# Editing a nanobody against a phenylacetate pathway thioesterase

The target is a hotdog-fold thioesterase from the phenylacetate pathway.

Target sequence: MSPISDQERAERSSEAMLKDDHTTKGMGMSIDAVGPGRATLSMVVRKDHLNGHGSCHGGAIFTLADSAFAFACNSHNTITVAQHCSVTFLAPGREGDRLTATAREVTLAGRSGVYDVSVTRQDGVTIAEFRGLSRTVSGTHFEEPAA

Starting nanobody, numbered sequentially along the chain: QVQLQESGGGLVQAGGSLRLSCAASGGTFMLLAMAWFRQAPGKAREFAAGINGGGTQTDYEDSVKGRFTISRDNAKNTMYLQMNSLKPEDTAVYYCAAARIYPKGGIWREEDMDYWGKGTQVTVSS

In silico complex, binder last:
């Protein structure tokens, strides 16, 4: 009972990260679920997310996927940063679409992590696939309770 | 332990309005999906309105859509239900509920809620 669960650790890490995450909040993202090595974020596409062609900007889709990746890789209470990210855009998002980014940990190797994020539209269509490579750095998001 | 406390219930004439509040404490409010369920006399408790953690997605039972508005203020750890154009059939105990996971497909089930308030009575007289 003294040590917190992995689920509680993920929740407390996410709370700490979201507090001053002006980008995630400012773009209208919501955390729909978090857990060890995983996070689900959603965003409704607004006019200020659109590119000049009238579809959701690739950068906005990337930012949603990147935020989900960030919450997933930081879920272990070790401060973790993005080292490399790639994205493949597969279908458009339109104004009013609800986009959901589902991040999952693929593997950890020392200070490095590999994460996949799928971005889907409310009708189930995959609009992007994202891979993030993470790197742990010094520090934690909150002080762990004594064992 | 998340604790939920409803307020704002009471007696109102048909066609009137009420605003319910649900104050949350203990835990991380912005990570909770929040909902109002209601239980009319002699009936099962049923979903009325729901909202995701960020306040960017709302879901409504068909009978309240267009009349009820769910909202949240994450800075105040409070969820609201604005109820307009009230009808006698809206008479019920209204329960605040919370879940750690926003429900898939916007389908809110009583058994998926992790925390419950004690309820507040709303009575709509004709």
């Amino acid at each position: 009972m003294s040590p917190i669960s992995d689920q509680e650790r993920a929740e407390r890490s996410s709370e700490a990260m979201l507090k001053d995450d002006h980008t995630t909040k400012g773009m209208g993202m919501s955390i729909d679920a978090v857990g060890p090595g995983r996070a689900t974020l959603s965003m409704v596409v607004r006019k200020d997310h659109l590119n000049g062609h009238g579809s959701c900007h690739g950068g906005a889709i990337f930012t949603l996927a990147d935020s989900a990746f960030a919450f997933a890789c930081n879920s272990h209470n070790t401060i973790t940063v993005a080292q490399h990210c790639s994205v493949t855009f597969l279908a458009p998002g339109r104004e009013g679409d609800r986009l959901t980014a589902t991040a999952r940990e693929v593997t950890l190797a020392g200070r490095s992590g590999v994460y996949d994020v799928s971005v889907t539209r409310q009708d189930g269509v995959t609009i992007a696939e994202f891979r993030g490579l993470s790197r742990t750095v010094s520090g934690t998001h909150f002080e762990e309770p004594a064992a | 332990q998340v604790q939920l406390q409803e307020s704002g219930g009471g007696l109102v004439q048909a066609g009137g309005s009420l605003r319910l509040s649900c104050a949350a404490s203990g835990g991380t409010f912005m990570l909770l999906a929040m909902a109002w369920f209601r239980q009319a006399p002699g009936k099962a408790r049923e979903f009325a309105a729901g909202i995701n953690g960020g306040g960017t997605q709302t879901d409504y039972e068909d009978s309240v859509k267009g009349r009820f508005t769910i909202s949240r203020d994450n800075a105040k750890n409070t969820m609201y239900l604005q109820m307009n154009s009230l009808k006698p059939e809206d008479t019920a105990v209204y329960y605040c509920a919370a879940a750690r996971i926003y429900p898939k497909g916007g389908i809110w089930r009583e058994e998926d809620m992790d925390y419950w308030g004690k309820g507040t009575q709303v009575t709509v007289s004709s």

All structures and binding effects here were computed rather than measured, and they could be mistaken.

## Round 1: T to V at position 28

The variant with this CDR1 edit was predicted to bind tighter than the starting design. The binder's T28 had rested against E15, on a target helix, and hydrogen-bonded to it. Valine gave up that bond but lay against both E11 and E15, and the binder's M30 also reached E15. The broader contact, possibly with the glutamates' nonpolar stems, seemed to outweigh the lost bond. V28 was carried forward.

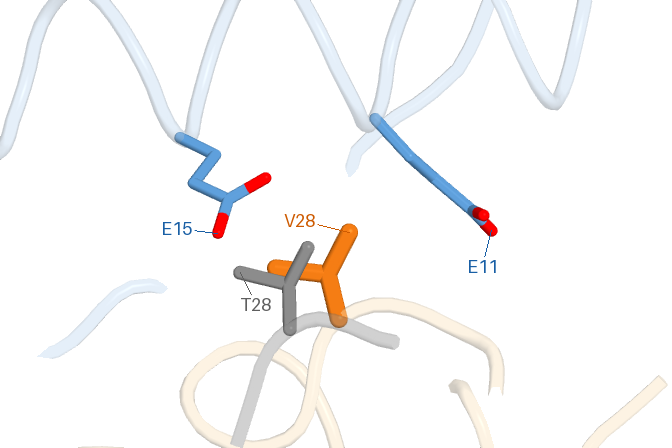
T to V at position 28, with the old side chain in gray, the new one in orange and target residues E11 and E15 in blue. Dashes in these pictures mark polar contacts in a single prediction; the text goes by what most predictions agree on, which may be fewer bonds.

## Round 2: Y to R at position 102

Carrying this CDR3 edit, the binder had much poorer predicted binding than the best design so far. Like tyrosine, arginine sat against the target's strand residue D32 and shared a backbone hydrogen bond with it. However, it brought a positive charge close to the target's R98, and the binder's I101 lost contact with target A33. Either could have contributed, and Y102 stayed.

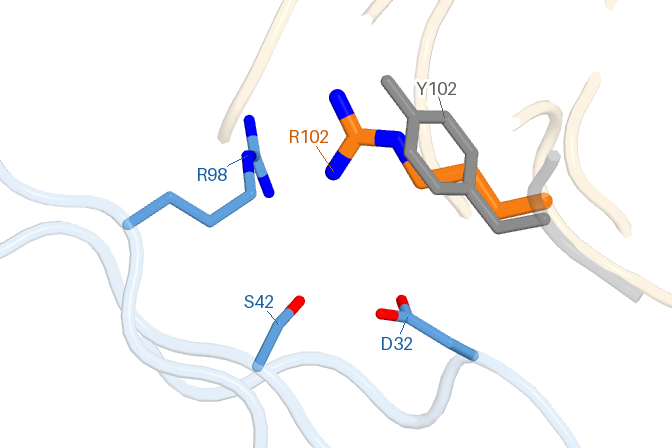
Y to R at position 102, beside target residues D32, S42 and R98.

## Round 3: T to V at position 56, I to Y at position 101

These edits left a much weaker binder in the prediction. In CDR2, T56 had only grazed the target's G28, S30 and V44, and valine settled against V44. In CDR3, I101 had rested on target A33, whereas tyrosine just brushed D32 and A33. The larger ring may have fitted poorly, but the two effects could not be separated. Both edits were dropped.

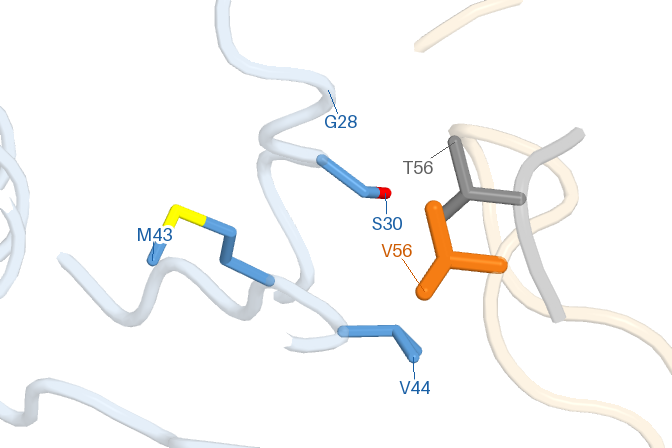
T to V at position 56, with target residues G28, S30, M43 and V44.

## Round 4: V to E at position 28

This variant was expected to show far weaker binding than the best design so far, and it could not be placed reliably on the target. Valine had lain against the target's E11 and E15. A glutamate in the same spot would put a negative charge beside acidic side chains, so repulsion was a likely cause. V28 remained.

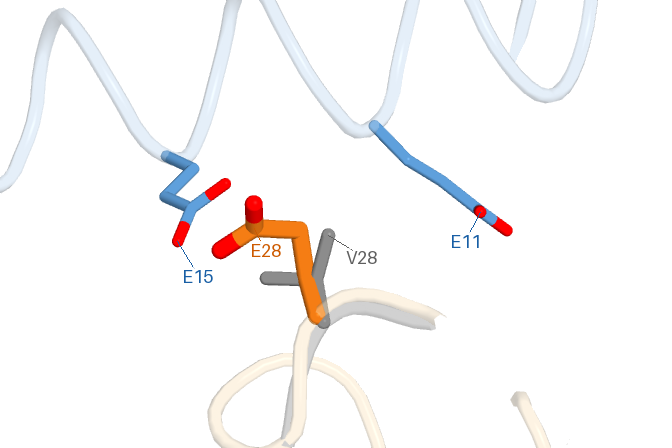
V to E at position 28, overlaid on the earlier design's pose near target residues E11 and E15.

## Round 5: Y to W at position 102

Against the best design so far, the tryptophan variant was predicted to bind much more weakly. W102 preserved both the side-chain contact and the backbone bond with target D32, but the binder's I101 again came away from target A33. Since tryptophan is uncharged, the shared loss suggested that replacing tyrosine disturbed the loop, and that charge need not be the whole story in round 2. The edit was discarded.

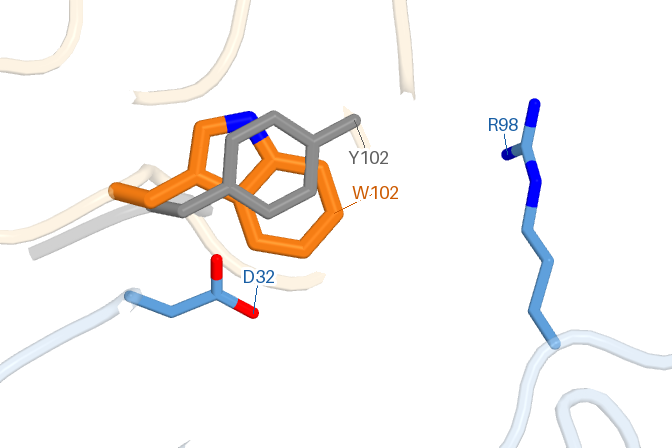
Y to W at position 102, with target residues D32 and R98.

## Round 6: N to Q at position 52

With this CDR2 edit, the binder was severely impaired in predicted binding. N52 had made only light contact with the target's strand residues S30, D32 and S42, yet the glutamine variant had no dependable pose. Glutamine carries the same amide one carbon farther out, so the site may have had little room for extra length. N52 was retained.

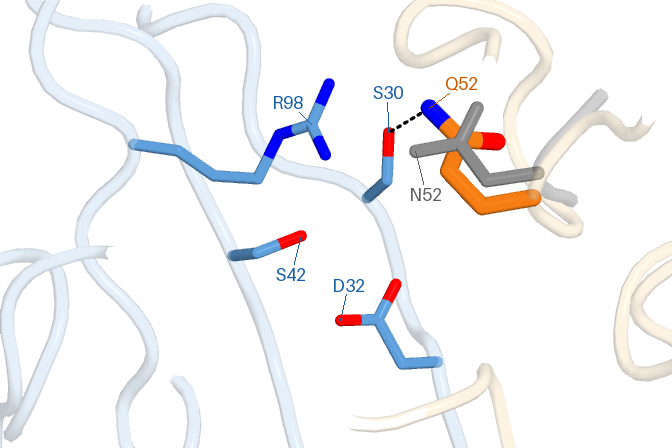
N to Q at position 52, among target residues S30, D32, S42 and R98.

## Round 7: G to L at position 53

The edit made for a far weaker binder, as modelled. The binder's G53 had skimmed target S30, and with leucine no convincing complex emerged. Glycine lets a loop approach closely and bend in ways other residues resist, and leucine could have spoiled either property. Glycine stayed.

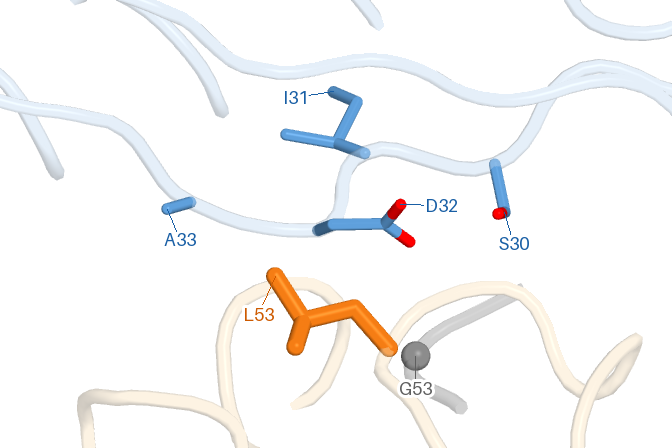
G to L at position 53, next to target residues S30, I31, D32 and A33.

## Round 8: T to N at position 56, Y to W at position 102

The prediction for this pair was much weaker binding than the best design so far. Where T56 had made glancing contacts, asparagine hydrogen-bonded to the target's backbone at G28 and S42 and to the S42 side chain. The binder's N52 also gained a bond to target D32.

W102 still touched D32 but lacked tyrosine's backbone bond to it, and I101 lost target A33. Tryptophan had already been costly alone, and the new hydrogen bonds did not rescue it. Neither edit was kept.

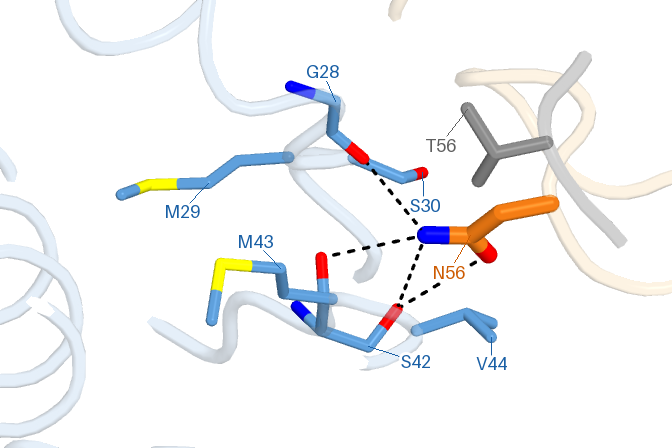
T to N at position 56, with target residues G28, M29, S30, S42, M43 and V44.

## Round 9: N to T at position 52

Compared with the best design so far, the threonine variant was computed to bind far less well. Asparagine's light contacts with target S30, D32 and S42 gave way to an uncertain pose. With both a longer and a shorter polar residue faring badly, the position appeared to need asparagine's particular reach and shape. The edit was set aside.

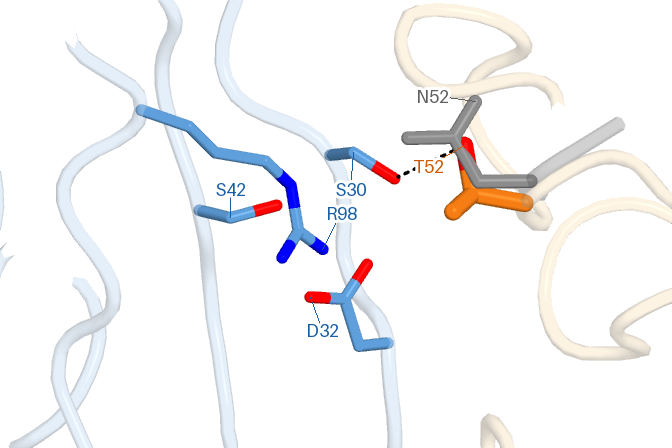
N to T at position 52, near target residues S30, D32, S42 and R98.

## Round 10: R to P at position 100

Carrying proline here, the binder suffered a large drop in predicted binding and had no trustworthy pose. R100, in CDR3, had only brushed the target's E11, D32 and A33. Proline removed a positive charge from an acidic neighborhood and also constrained the backbone, and either might have mattered. R100 stayed.

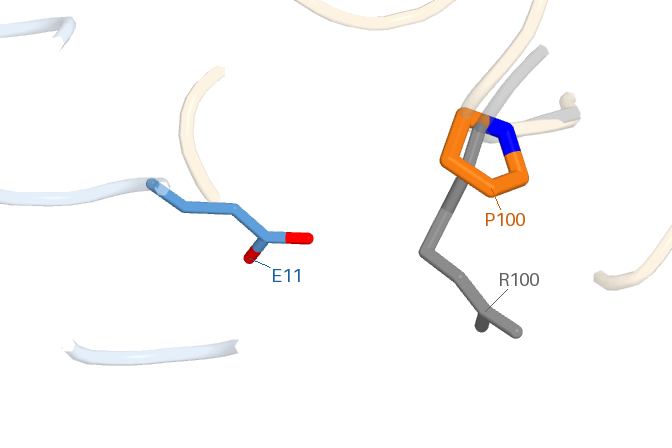
R to P at position 100, overlaid on the earlier design's pose beside target residue E11.

## Round 11: M to N at position 30

This CDR1 edit left the binder weaker in the prediction. Methionine had stretched across the target's helix residues E15 and L18, while asparagine made only faint contact with L18. A short polar side chain was probably a poor substitute for a long, flexible, greasy one against leucine. M30 was kept.

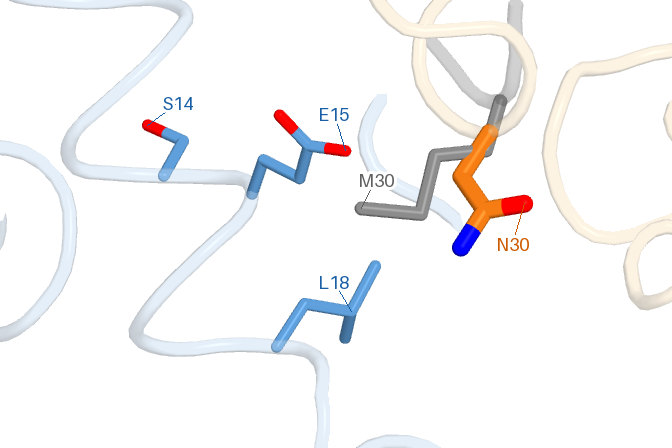
M to N at position 30, facing target residues S14, E15 and L18.

## Round 12: G to T at position 53, I to Y at position 101

This variant was expected to bind far more weakly than the best design so far. G53 had lain close to target S30 and I101 against target A33, but the edited binder could not be positioned with confidence. Both positions had grown bulkier, so crowding along the target strand was plausible, though neither edit could be singled out. Both were dropped.

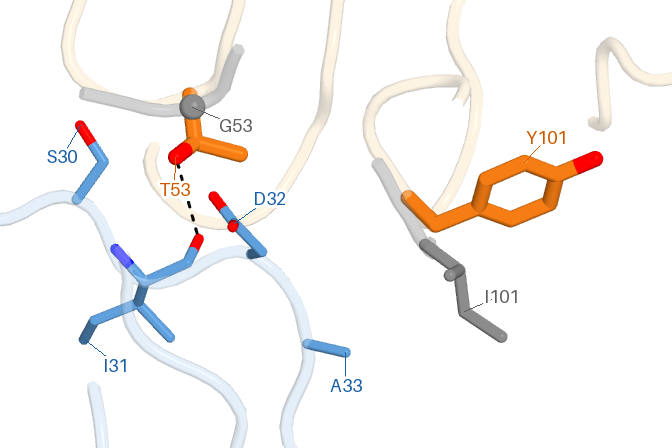
G to T at position 53 and I to Y at position 101, along target residues S30, I31, D32 and A33.

## Round 13: I to P at position 101, Y to R at position 102

Set against the best design so far, this variant was predicted to bind much tighter. The binder shifted on the target. I101 had leaned on target A33, whereas P101 formed a backbone hydrogen bond with V34, necessarily through its own carbonyl because proline has no backbone NH. Position 102 gave up its contact and backbone bond with D32, and the arginine only grazed target Q7, E11, A33 and V34.

CDR1 moved too. The binder's V28 and L31 left target E11, M30 traded E15 for K25, and L31 gained E15 and L18.

Arginine alone had been harmful in round 2, so proline may have reshaped the loop into a form that accommodated it. Proline was never tried without arginine, so the credit belonged to the pair, and both were carried forward.

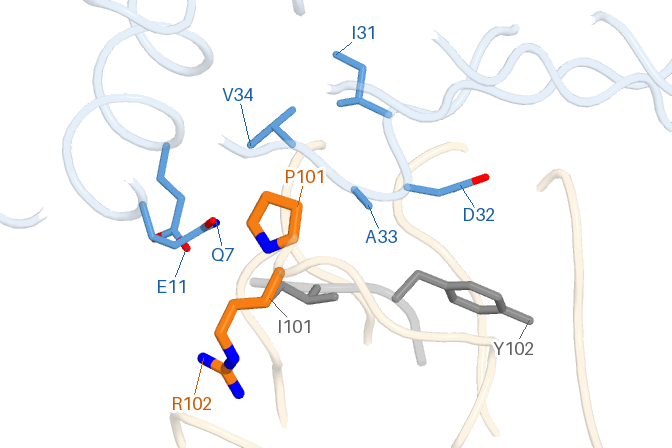
I to P at position 101 and Y to R at position 102, with the old binder overlaid on the new pose near target residues Q7, E11, D32, A33 and V34.

## Round 14: G to L at position 54, P to S at position 103

With these edits, predicted binding fell far below that of the best design so far. G54, in CDR2, had hydrogen-bonded through its backbone to target S30, while leucine instead pressed against target L18 and I31. In CDR3, P103 had lightly touched target Q7, A33, V34 and R38, and serine brushed only A33.

The pose shifted. The binder's L31 swapped target E15 for E11, and T56 gained contact with G28 and a bond to the M29 backbone. Meanwhile, M30 lost target K25, and N52 lost a hydrogen bond it had been making to D32. Making room for leucine may have displaced the binder, although that edit was not tested alone. Neither was adopted.

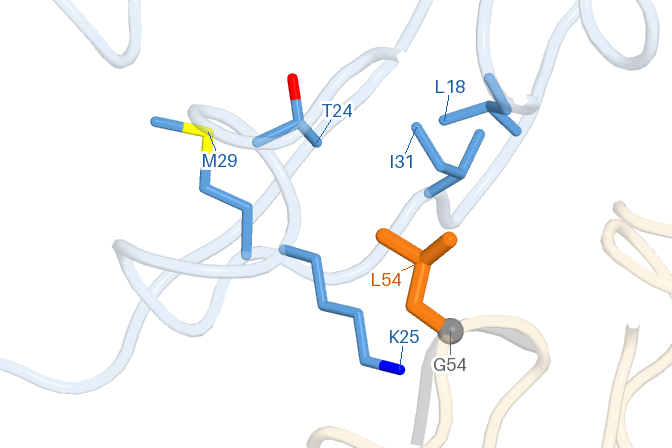
G to L at position 54, with the old binder overlaid on the new pose near target residues L18, K25, M29 and I31.

## Round 15: V to K at position 28, G to W at position 53

Together these made a much weaker binder by prediction, with no reliable pose. V28 had been resting on target E15, and the G53 backbone now had a hydrogen bond to target S30 to lose. Lysine might seem suited to a nearby glutamate, but it arrived with a very large residue at a position where leucine had already been damaging. Its own effect remained unknown, and both edits were discarded.

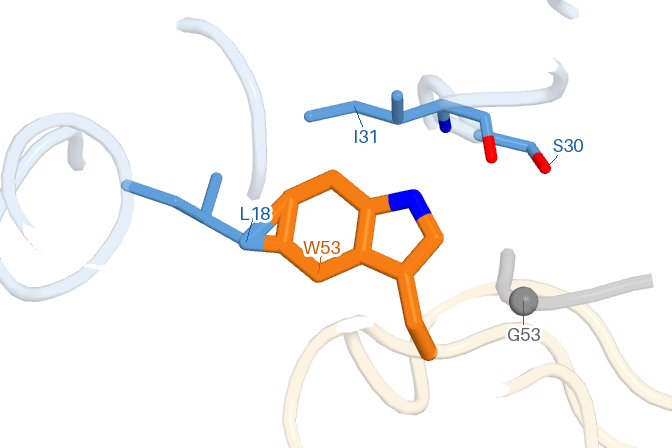
G to W at position 53, beside target residues L18, S30 and I31.

## Round 16: P to L at position 101

The leucine variant was expected to show far weaker binding than the best design so far. P101 had made the backbone bond to target V34, and without it the binder's placement became uncertain. Leucine has a backbone carbonyl too, so proline's value probably lay in its compact ring and the loop shape it imposed. P101 stayed.

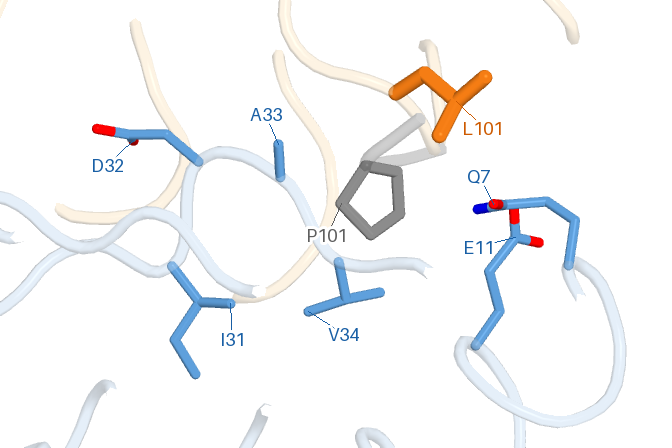
P to L at position 101, overlaid on the earlier design's pose near target residues I31, D32, A33 and V34.

## Round 17: Q to Y at position 57, P to S at position 103

This variant and the best design so far were predicted to bind about equally. In CDR2, tyrosine lay against target R98 just as glutamine had. S103 exchanged proline's faint contacts for similarly faint ones with target D32 and A33, and the binder's R102 gained a backbone-mediated hydrogen bond with target R38. Unless the edits cancelled out, both were tolerated, which pointed toward L54 as the trouble in round 14. With no clear gain, neither was kept.

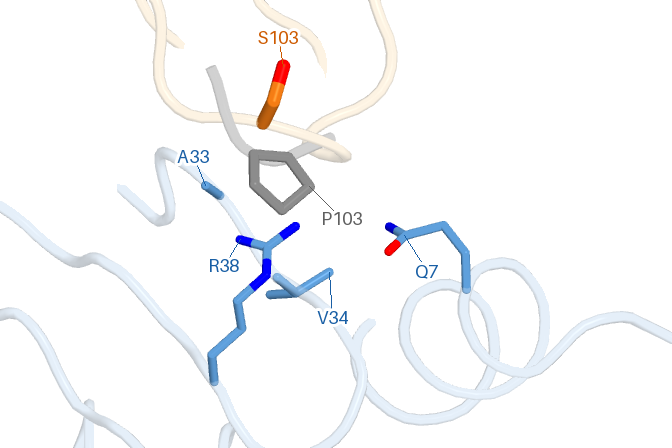
P to S at position 103, with target residues Q7, A33, V34 and R38.

## Round 18: G to L at position 53, R to F at position 102

Carrying these edits, the binder was greatly impaired in predicted binding and had no credible pose. G53 had supplied a backbone bond to target S30, and R102 had lightly touched target Q7, E11, A33 and V34. Leucine at 53 had been enough to lose the pose in round 7, so little could be learned about phenylalanine. Both edits were dropped.

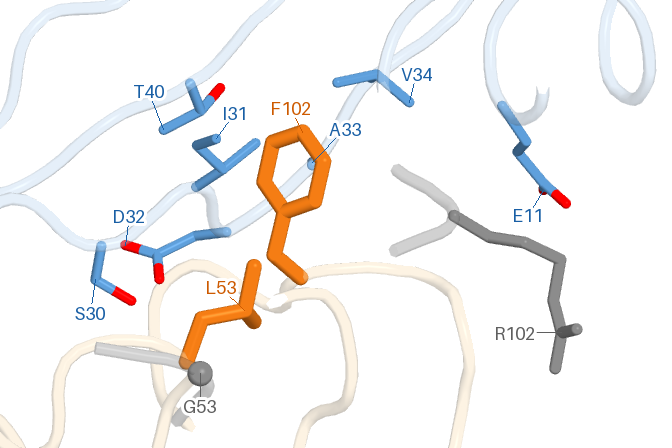
G to L at position 53 and R to F at position 102, overlaid on the earlier design's pose near target residues E11, S30, D32, A33 and V34.

## What this target wants from a binder

The best design overall came from round 13 and carried T to V at position 28, I to P at position 101 and Y to R at position 102. It was predicted to bind far better than the start, with a confidently modelled interface.

Final sequence: QVQLQESGGGLVQAGGSLRLSCAASGGVFMLLAMAWFRQAPGKAREFAAGINGGGTQTDYEDSVKGRFTISRDNAKNTMYLQMNSLKPEDTAVYYCAAARPRPKGGIWREEDMDYWGKGTQVTVSS

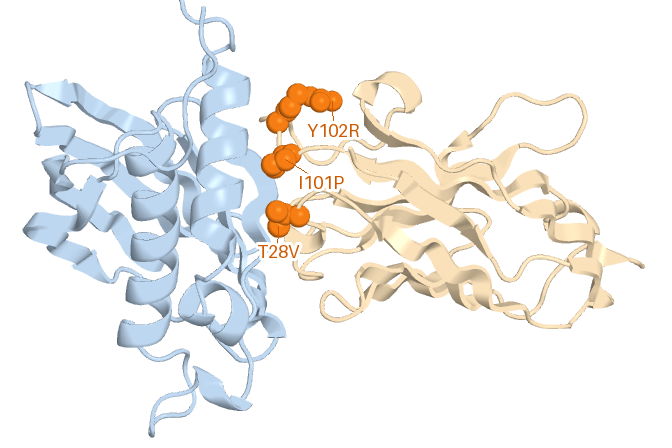
The final complex, with the target in pale blue, the binder in pale orange and the side chains that differ from the start as orange spheres.

In CDR1, the predictions favored nonpolar side chains against the target's helical surface. The binder's V28 met E15, M30 covered L18 and K25, and L31 touched E15, L18 and I31. Avoid an acidic residue at 28 or a short polar one at 30.

In CDR2, they favored a close, polar fit to the target's strands. The binder's N52 hydrogen-bonded to S30 and D32, and the backbones of G53 and G54 bonded to S30. Keep that asparagine and both glycines, since every variant replacing one fared much worse, although 54 was only changed in a pair. T56 nestled among target S30, S42, M43 and V44 and bonded to S42, while position 57, against target R98, appeared to accept glutamine or tyrosine.

In CDR3, they favored R100 for its salt bridge to target E11, and P101, alongside R102, for the backbone bond to target V34. Avoid proline at 100 and leucine at 101, and judge position 102 together with its neighbor. Throughout, the predictions rewarded loops that fitted the surface as a whole, and extra hydrogen bonds or bulk gave no assurance of that.